# Substitutions in a minibinder against a nucleotidyl transferase domain protein

Target sequence: MTYKALSTFSNKIKTQADYIMESTNLVSTLEEFGEVLVHGSYPLDIMYSADIDIVVTAEDIRAVSLNAFKTLIELRQFQKFEYGDFVKFRRENRPQGYIIVLKTTVEDIKWEIEIWFLTSSVKEYNNFQWLKERINASARKKILEAKHLREVTGKTKHQLSSYELYKQILS

Starting binder: MSESEEKVVALLIALFELFLGLPDVEEFEFDEDEHDGSLIIRIDYENIDPELKERLEELLEEARREFRRARR

Computed backbone of the complex, before any changes:
């Protein structure tokens, strides 16, 4: 597949992400609960899959995440809502925090928005800045080609995470 | 928003608040079944107070009814 085709597909995905974020006012809604960082491939313009990554930073993340989840249910702009407690129920591959996962469909593409409620976003912010400083047109091409290769070879993000892929390309 | 949609929202919040009272439940999820559009609610727990369990089951049944009514 040509880079032009990959870039066109990536731009389509980013346009749908823009639509979701604008039509739902999600950032403005979440800002009522804490400091919002939108990170990952969406703001970096290297999307190949329909996902959005958000961190909300606050002190009382249990209370904040519960209130945010109720608000999102009340707005009812998404098809699926998940709430997870990873402070009490720790997992090796997840930060100590609370997660909200929202799902919706745009033009037959299934979207997932992950919102982590954390007491600190320093790690996520530093990783985002590290990537932002290194991504240029050449890097974007390599990243989209590698994400496409991962897709067509049937590898999952569990087997080769996007962050590991970015580190391999940008190092 | 229709009256049925408002009832669904109220029932989902009530279910979530009951979930918050459960000691060993890690995740709460609701979704729409992609085959028939029915309401799916998943709560992973093992030991639950019988009165709380009965209340949860009542709310689940009511939410499923109202969700079906809210569909086009």
């Amino acid at each position: 597949m040509t880079y032009k085709a990959l870039s066109t597909f990536s731009n389509k995905i980013k346009t749908q992400a823009d639509y979701i974020m604008e039509s739902t006012n999600l950032v403005s809604t979440l800002e009522e609960f804490g400091e919002v960082l939108v990170h990952g491939s969406y703001p970096l313009d290297i999307m190949y899959s329909a996902d959005i990554d958000i961190v909300v930073t606050a002190e009382d993340i249990r209370a904040v995440s519960l209130n945010a989840f109720k608000t999102l249910i009340e707005l009812r702009q998404f098809q699926k809502f998940e709430y997870g407690d990873f402070v009490k129920f720790r997992r090796e591959n997840r930060p100590q925090g609370y997660i909200i996962v929202l799902k919706t469909t745009v033009e037959d593409i299934k979207w997932e928005i992950e919102i982590w409620f954390l007491t600190s976003s320093v790690k996520e912010y530093n990783n985002f800045q590290w990537l932002k400083e290194r991504i240029n047109a050449s890097a974007r091409k390599k990243i989209l080609e590698a994400k496409h290769l991962r897709e067509v070879t049937g590898k999952t993000k569990h087997q080769l995470s996007s962050y590991e892929l970015y580190k391999q390309i940008l190092s | 928003m229709s009256e049925s949609e408002e009832k669904v929202v109220a029932l989902l919040i009530a279910l979530f608040e009951l979930f918050l009272g459960l000691p060993d439940v890690e995740e709460f999820e609701f979704d729409e079944d992609e085959h028939d559009g029915s309401l799916i609610i998943r709560i992973d727990y093992e030991n639950i107070d019988p009165e709380l369990k009965e209340r949860l089951e009542e709310l689940l049944e009511e939410a499923r009814r109202e969700f079906r009514r809210a569909r086009r």

The target is a polymerase nucleotidyl transferase domain-containing protein from Bacteria candidate phyla. The 72-residue binder lays its first helix against a target helix bearing Leu66, Phe69, Lys70, Ile73 and Glu74. Its first strand pairs with the target strand running from Gln79 to Asp85, near the target's loop residues Arg76, Lys88, Phe89 and Arg91.

All structures and binding effects here are computed, not measured. Each variant is compared with its parent, the best design so far, which is replaced only where stated. Substitutions always refer to the binder.

## Glutamate 17 to lysine, phenylalanine 28 to valine, phenylalanine 30 to glutamate

Helix residue Glu17 forms a salt bridge with target Lys70. On the strand, Phe28 rests on target Phe69, and Phe30 on target Ile73 and Phe81. What follows when all three change?

Result: Predicted binding is far weaker, with no reliable bound arrangement. Charge repulsion and lost hydrophobic contact could both contribute.

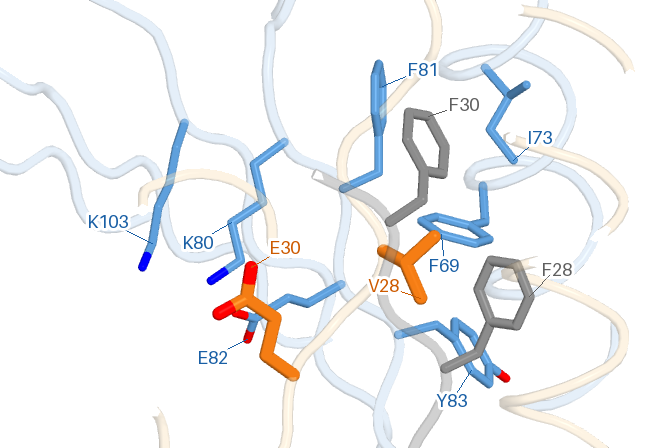
Phenylalanine 30 to glutamate and phenylalanine 28 to valine, overlaid on the parent's pose near target Phe69, Ile73 and Phe81, with old side chains gray, new ones orange and target residues blue. These views use one predicted model apiece and draw its polar contacts as dashes; the discussion ignores those that don't recur across predictions.

## Leucine 12 to histidine, glutamate 26 to arginine

Helix residue Leu12 touches target Ile73. Strand residue Glu26 hydrogen-bonds to the backbone of target Asp85, touches Phe89 and pairs with Arg91. How does this variant fare?

Result: Predicted affinity increases, and this becomes the parent. His12 still meets Ile73, while Arg26 keeps the Asp85 and Phe89 contacts but puts like charge near Arg91. These contacts do not explain the gain.

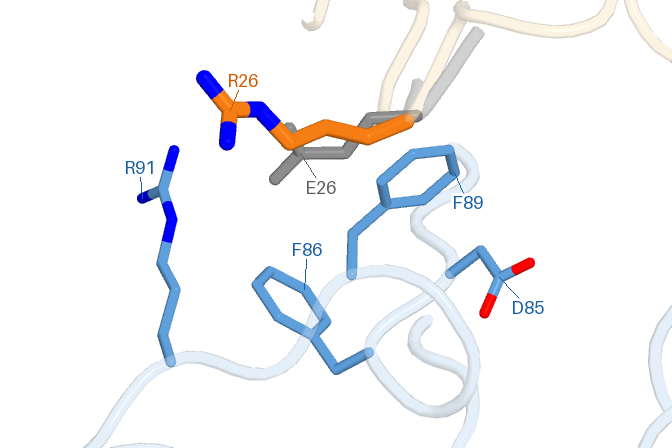
Glutamate 26 to arginine, with target Asp85, Phe89 and Arg91.

## Leucine 20 to valine, valine 25 to phenylalanine, glutamate 27 to lysine

Helix residue Leu20 contacts target Leu66, loop residue Val25 grazes target Phe89, and strand residue Glu27 touches target Gly84 and Phe86, near Glu82's like charge. What do the substitutions do?

Result: The modelled interaction gets weaker. Val20 retains Leu66 and Phe25 reaches target Tyr83, but Lys27 only skims the surface. Binder Ile13, Phe28 and Phe30 each lose contact, suggesting a poorer overall fit.

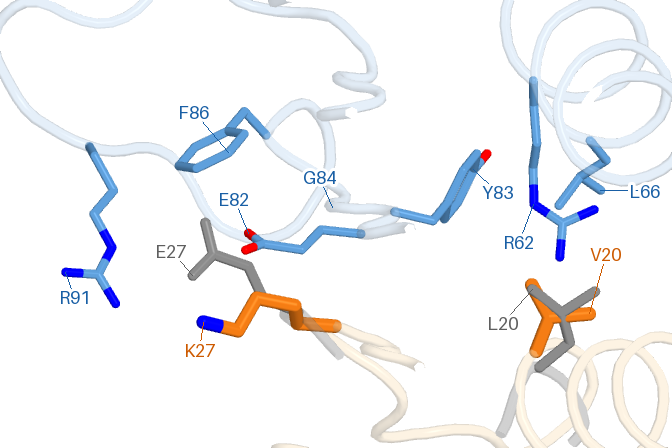
Glutamate 27 to lysine and leucine 20 to valine, with target Leu66, Glu82 and Tyr83.

## Isoleucine 13 to lysine, glutamate 29 to valine

Helix residue Ile13 touches target Lys70 and Ile73. Strand residue Glu29 pairs with target Lys80 but also neighbours acidic Glu82. Which way does binding move?

Result: Predicted binding is much stronger, giving a new parent. Lys13 forms a salt bridge with target Glu74. Val29, whose branched shape suits strands, touches Lys80 and Glu82 without charge repulsion. Either substitution could be responsible.

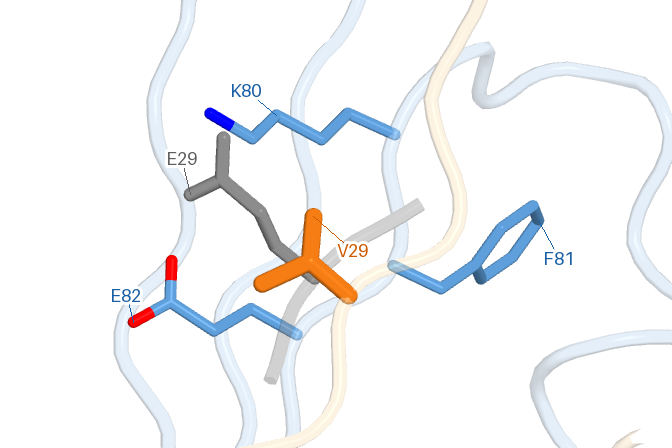
Glutamate 29 to valine, with target Lys80, Phe81 and Glu82.

## Phenylalanine 30 to leucine

Phe30 contacts target Phe69, Ile73 and Phe81, and hydrogen-bonds to Phe81's backbone. What does a smaller hydrophobic side chain do?

Result: Predicted affinity increases greatly, and Leu30 is carried forward. It keeps only the Phe81 contacts, but binder Phe16 now reaches target Ile73 and binder His12 hydrogen-bonds to target Arg76. Less bulk may let the helix settle against the target.

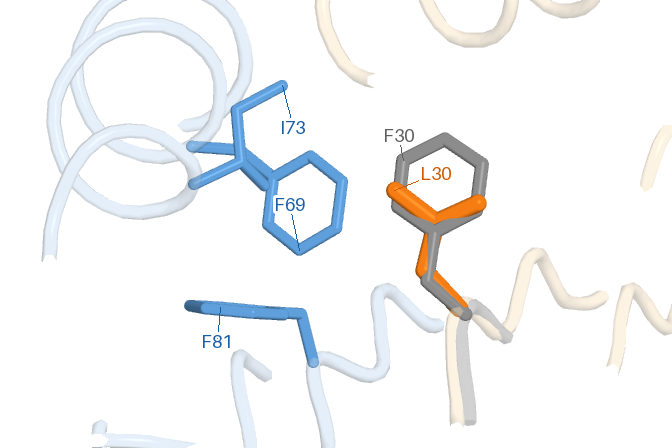
Phenylalanine 30 to leucine, with target Phe69, Ile73 and Phe81.

## Glutamate 34 to histidine

Loop residue Glu34 forms a salt bridge with target Lys110. How does histidine compare?

Result: The substitution is predicted to impair binding greatly. His34 finds no lasting contact, although binder Glu32 pairs with target Arg76. The lost bridge may be costly in this particular parent.

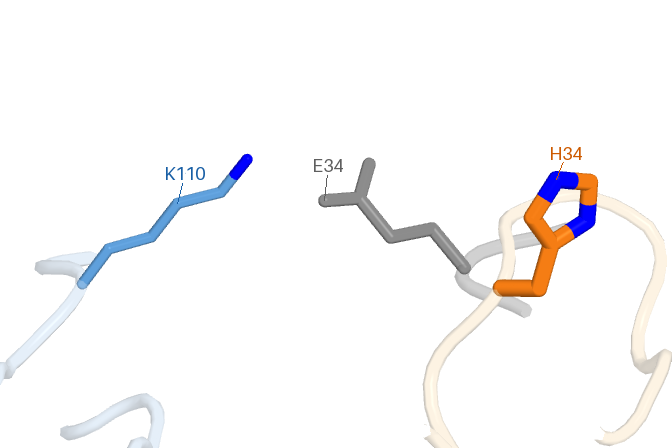
Glutamate 34 to histidine, with target Lys110.

## Histidine 12 to leucine, glutamate 34 to histidine

His12 touches target Ile73 and Phe81, and hydrogen-bonds to Arg76 and the Ile73 backbone. Glu34 pairs with target Lys110. What if both change?

Result: The modelled interaction gets much weaker. Leu12 retains only nonpolar contact with Ile73, and His34 has no steady partner. Since His34 alone was costly, leucine's share is unclear.

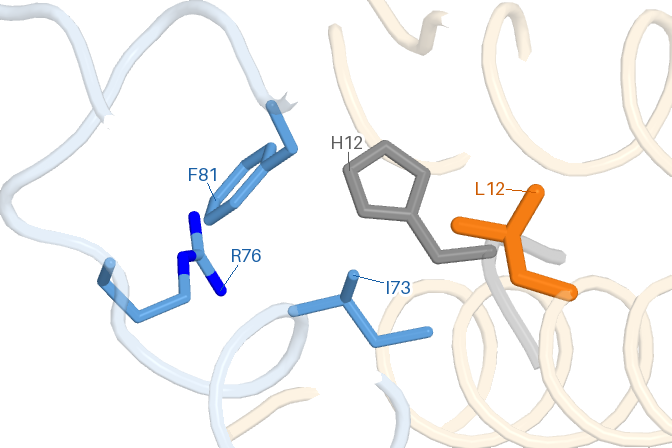
Histidine 12 to leucine, with target Ile73, Arg76 and Phe81.

## Histidine 12 to leucine

His12 again starts among target Ile73, Arg76 and Phe81. What does leucine do by itself?

Result: Predicted affinity decreases sharply. Leu12 just brushes Ile73, binder Glu5 and Val9 lose target Arg76, and the Glu34 bridge disappears. Histidine's flat, polar ring probably positions the helix in a way leucine cannot.

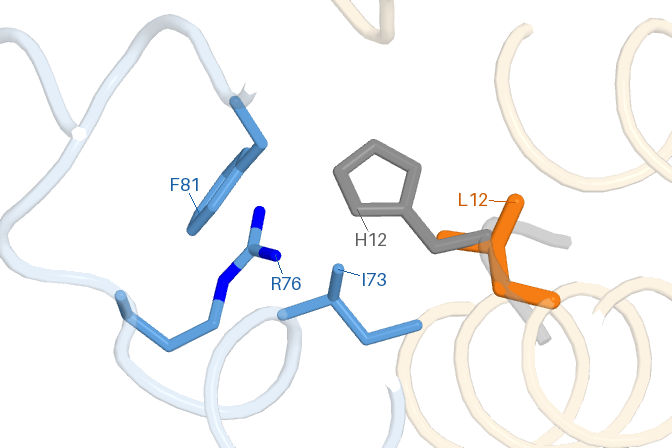
Histidine 12 to leucine, shown against target Ile73, Arg76 and Phe81.

## Arginine 26 to lysine, glutamate 34 to histidine, glycine 37 to asparagine

Arg26 meets target Asp85 and Phe89, Glu34 pairs with target Lys110, and Gly37, on the second strand, has no regular target contact. What is the combined effect?

Result: The combination is predicted to improve binding and becomes the parent. Lys26 keeps arginine's contacts, near target Arg91's like charge. His34 grazes target Gln79, and Asn37 has no steady partner. Binder Glu32 pairs with target Arg76, while His12 loses its bond there. The contacts leave the gain unexplained, but position 34's effect appears to depend on context.

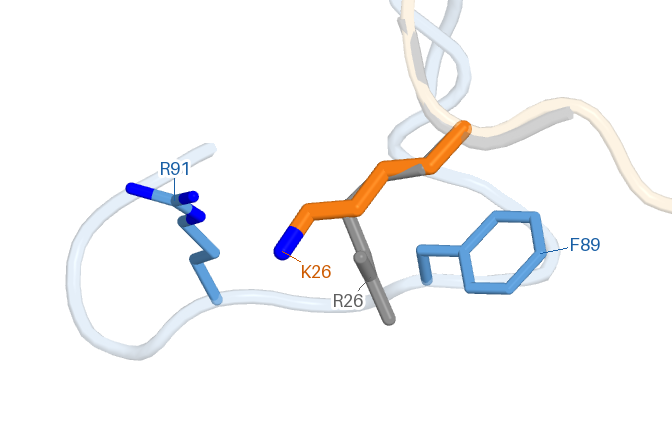
Arginine 26 to lysine, with target Phe89 and Arg91.

## Glutamate 5 to aspartate, glutamate 17 to proline

In the first helix, Glu5 leans on target Arg76 and Glu17 pairs with target Lys70. How does the complex respond?

Result: Predicted binding is far weaker, and no dependable placement emerges. Proline removes the charge and tends to break helices, making it the likelier cause, though aspartate may contribute.

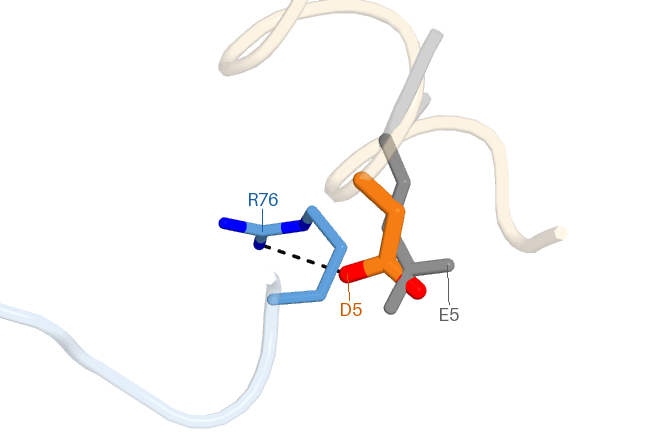
Glutamate 5 to aspartate, with target Arg76.

## Glutamate 5 to glutamine, glutamate 17 to aspartate, aspartate 24 to threonine

Glu5 touches target Arg76, while Glu17 and loop residue Asp24 pair with target Lys70 and Lys88, respectively. What happens here?

Result: The modelled interaction gets much weaker. Gln5 loses steady contact, Asp17 keeps its bridge, and Thr24 merely grazes target Lys88 and Phe89. The lost Lys88 pairing is one plausible cause; aspartate's poorer fit in helices is another.

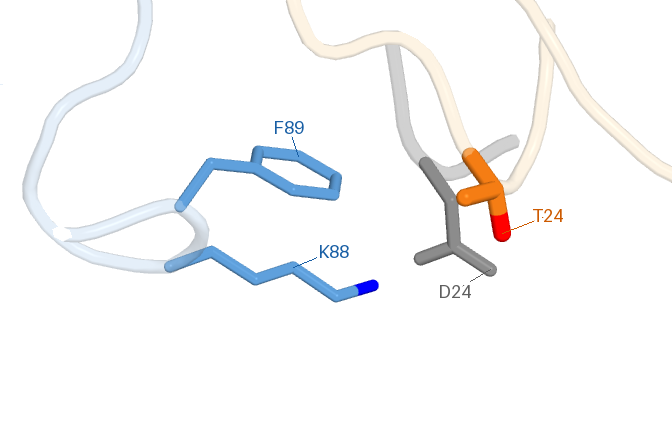
Aspartate 24 to threonine, with target Lys88 and Phe89.

## Glutamate 5 to glutamine

Glu5 lies against target Arg76. Does its charge matter?

Result: Predicted binding is essentially unchanged, and the parent stays. Gln5 also rests on Arg76, suggesting that the charge is dispensable and that this substitution alone does not explain the previous loss.

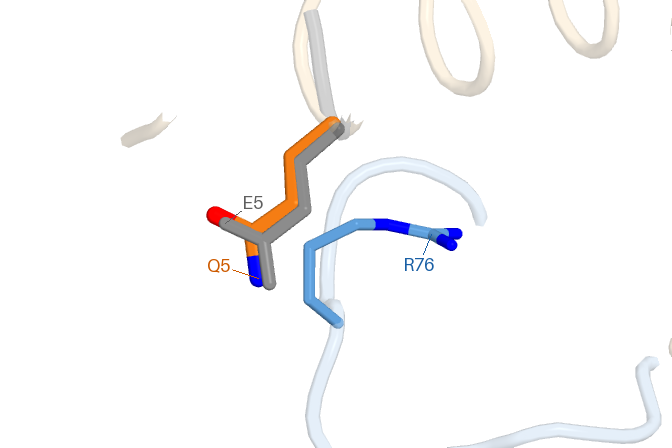
Glutamate 5 to glutamine, with target Arg76.

## Aspartate 24 to threonine, glutamate 51 to alanine, leucine 52 to aspartate

Asp24 pairs with target Lys88. Glu51 and Leu52, in the second helix, have no steady target contacts. How does this set perform?

Result: Predicted affinity decreases greatly. Thr24 again lacks the bridge, and Ala51 and Asp52 stay out of contact. Besides the lost pairing, a charge replacing leucine could unsettle the binder's fold.

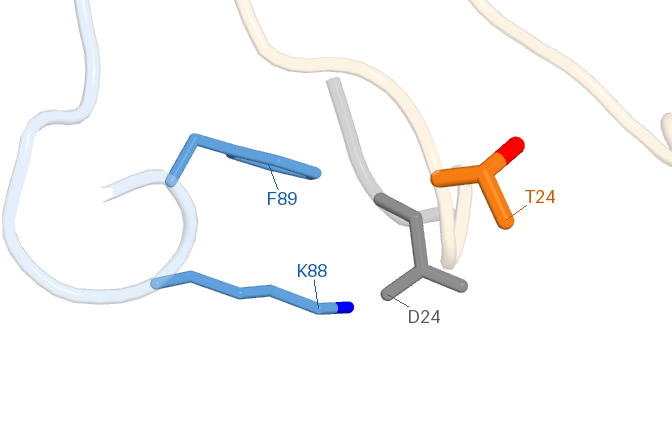
Aspartate 24 to threonine, beside target Lys88 and Phe89.

## Valine 8 to isoleucine, lysine 13 to aspartate, histidine 34 to glutamate

Helix residue Val8 brushes target Arg76, Lys13 pairs with target Glu74, and His34 skims target Gln79. What do these changes bring?

Result: They are predicted to impair binding greatly. None of the new residues holds a target contact, so Glu34 does not regain Lys110. Repulsion between Asp13 and Glu74 may displace the helix, as binder Glu5 and Val9 also lose contact.

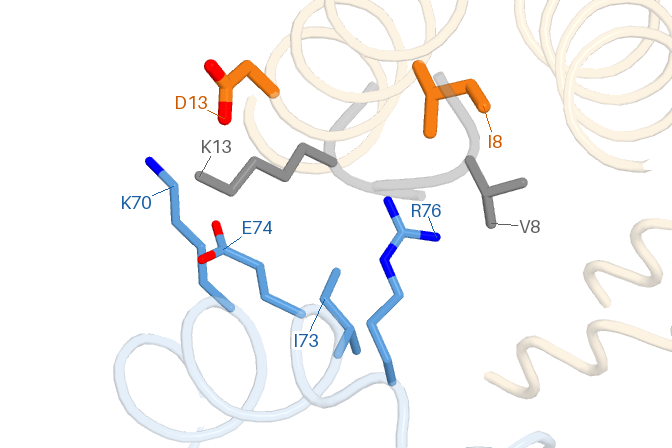
Lysine 13 to aspartate and valine 8 to isoleucine, with target Lys70, Ile73, Glu74 and Arg76.

## Aspartate 24 to threonine, phenylalanine 28 to leucine

Asp24 pairs with target Lys88. Phe28 rests on target Phe69 and hydrogen-bonds to the target Tyr83 backbone. What is the effect of replacing both?

Result: Predicted binding is much weaker. Thr24 only brushes target Phe89, and Leu28 keeps the backbone bond but loses Phe69. Either the missing salt bridge or the missing ring could account for this.

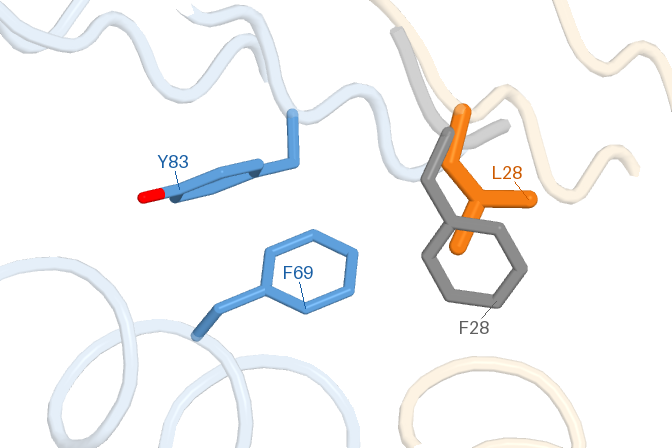
Phenylalanine 28 to leucine, with target Phe69 and Tyr83.

## Glutamate 27 to serine

Glu27 sits near the like charge of target Glu82. What does a small, neutral residue change?

Result: Predicted affinity stays about level, and the parent is retained. Ser27 lightly touches target Tyr83 and Gly84. Binder Lys13 and Phe28 gain contacts while Phe19 loses some, so any relief of repulsion may be small or offset.

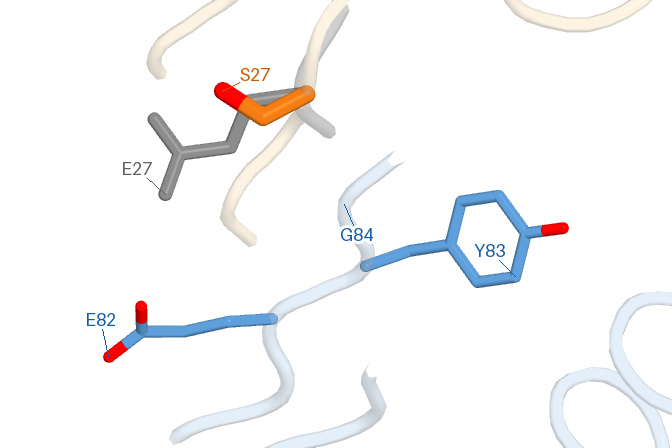
Glutamate 27 to serine, with target Glu82, Tyr83 and Gly84.

## The resulting design and the target's preferences

The best design carries His12, Lys13, Lys26, Val29, Leu30, His34 and Asn37. Its predicted binding is far stronger than the starting binder's, with a confidently modelled interface.

Final binder: MSESEEKVVALHKALFELFLGLPDVKEFVLDEDHHDNSLIIRIDYENIDPELKERLEELLEEARREFRRARR

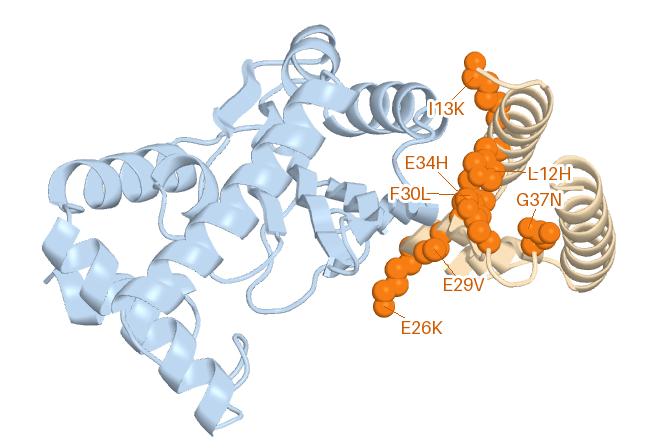
The final complex, with the target pale blue, the binder pale orange and side chains that differ from the start as orange spheres.

The predictions favor a binder with hydrophobic Phe16, Phe19, Leu20 and Phe28 covering target Leu66, Phe69, Ile73 and Tyr83, and a strand pairing with the backbone of target Gln79, Phe81, Tyr83 and Asp85. Single substitutions support histidine over leucine at binder position 12, and leucine over phenylalanine at 30.

Combined substitutions suggest a positive side chain at binder position 13 for target Glu74, acids at 17 and 24 for target Lys70 and Lys88, and neutral valine at 29. Position 5 tolerates glutamine and 27 serine, while 34 depends on context.

The predictions discourage proline in the first helix, charge reversal at 13 or 17, threonine at 24, a smaller side chain at 28 and an acid at 30, although each was tried only alongside other substitutions.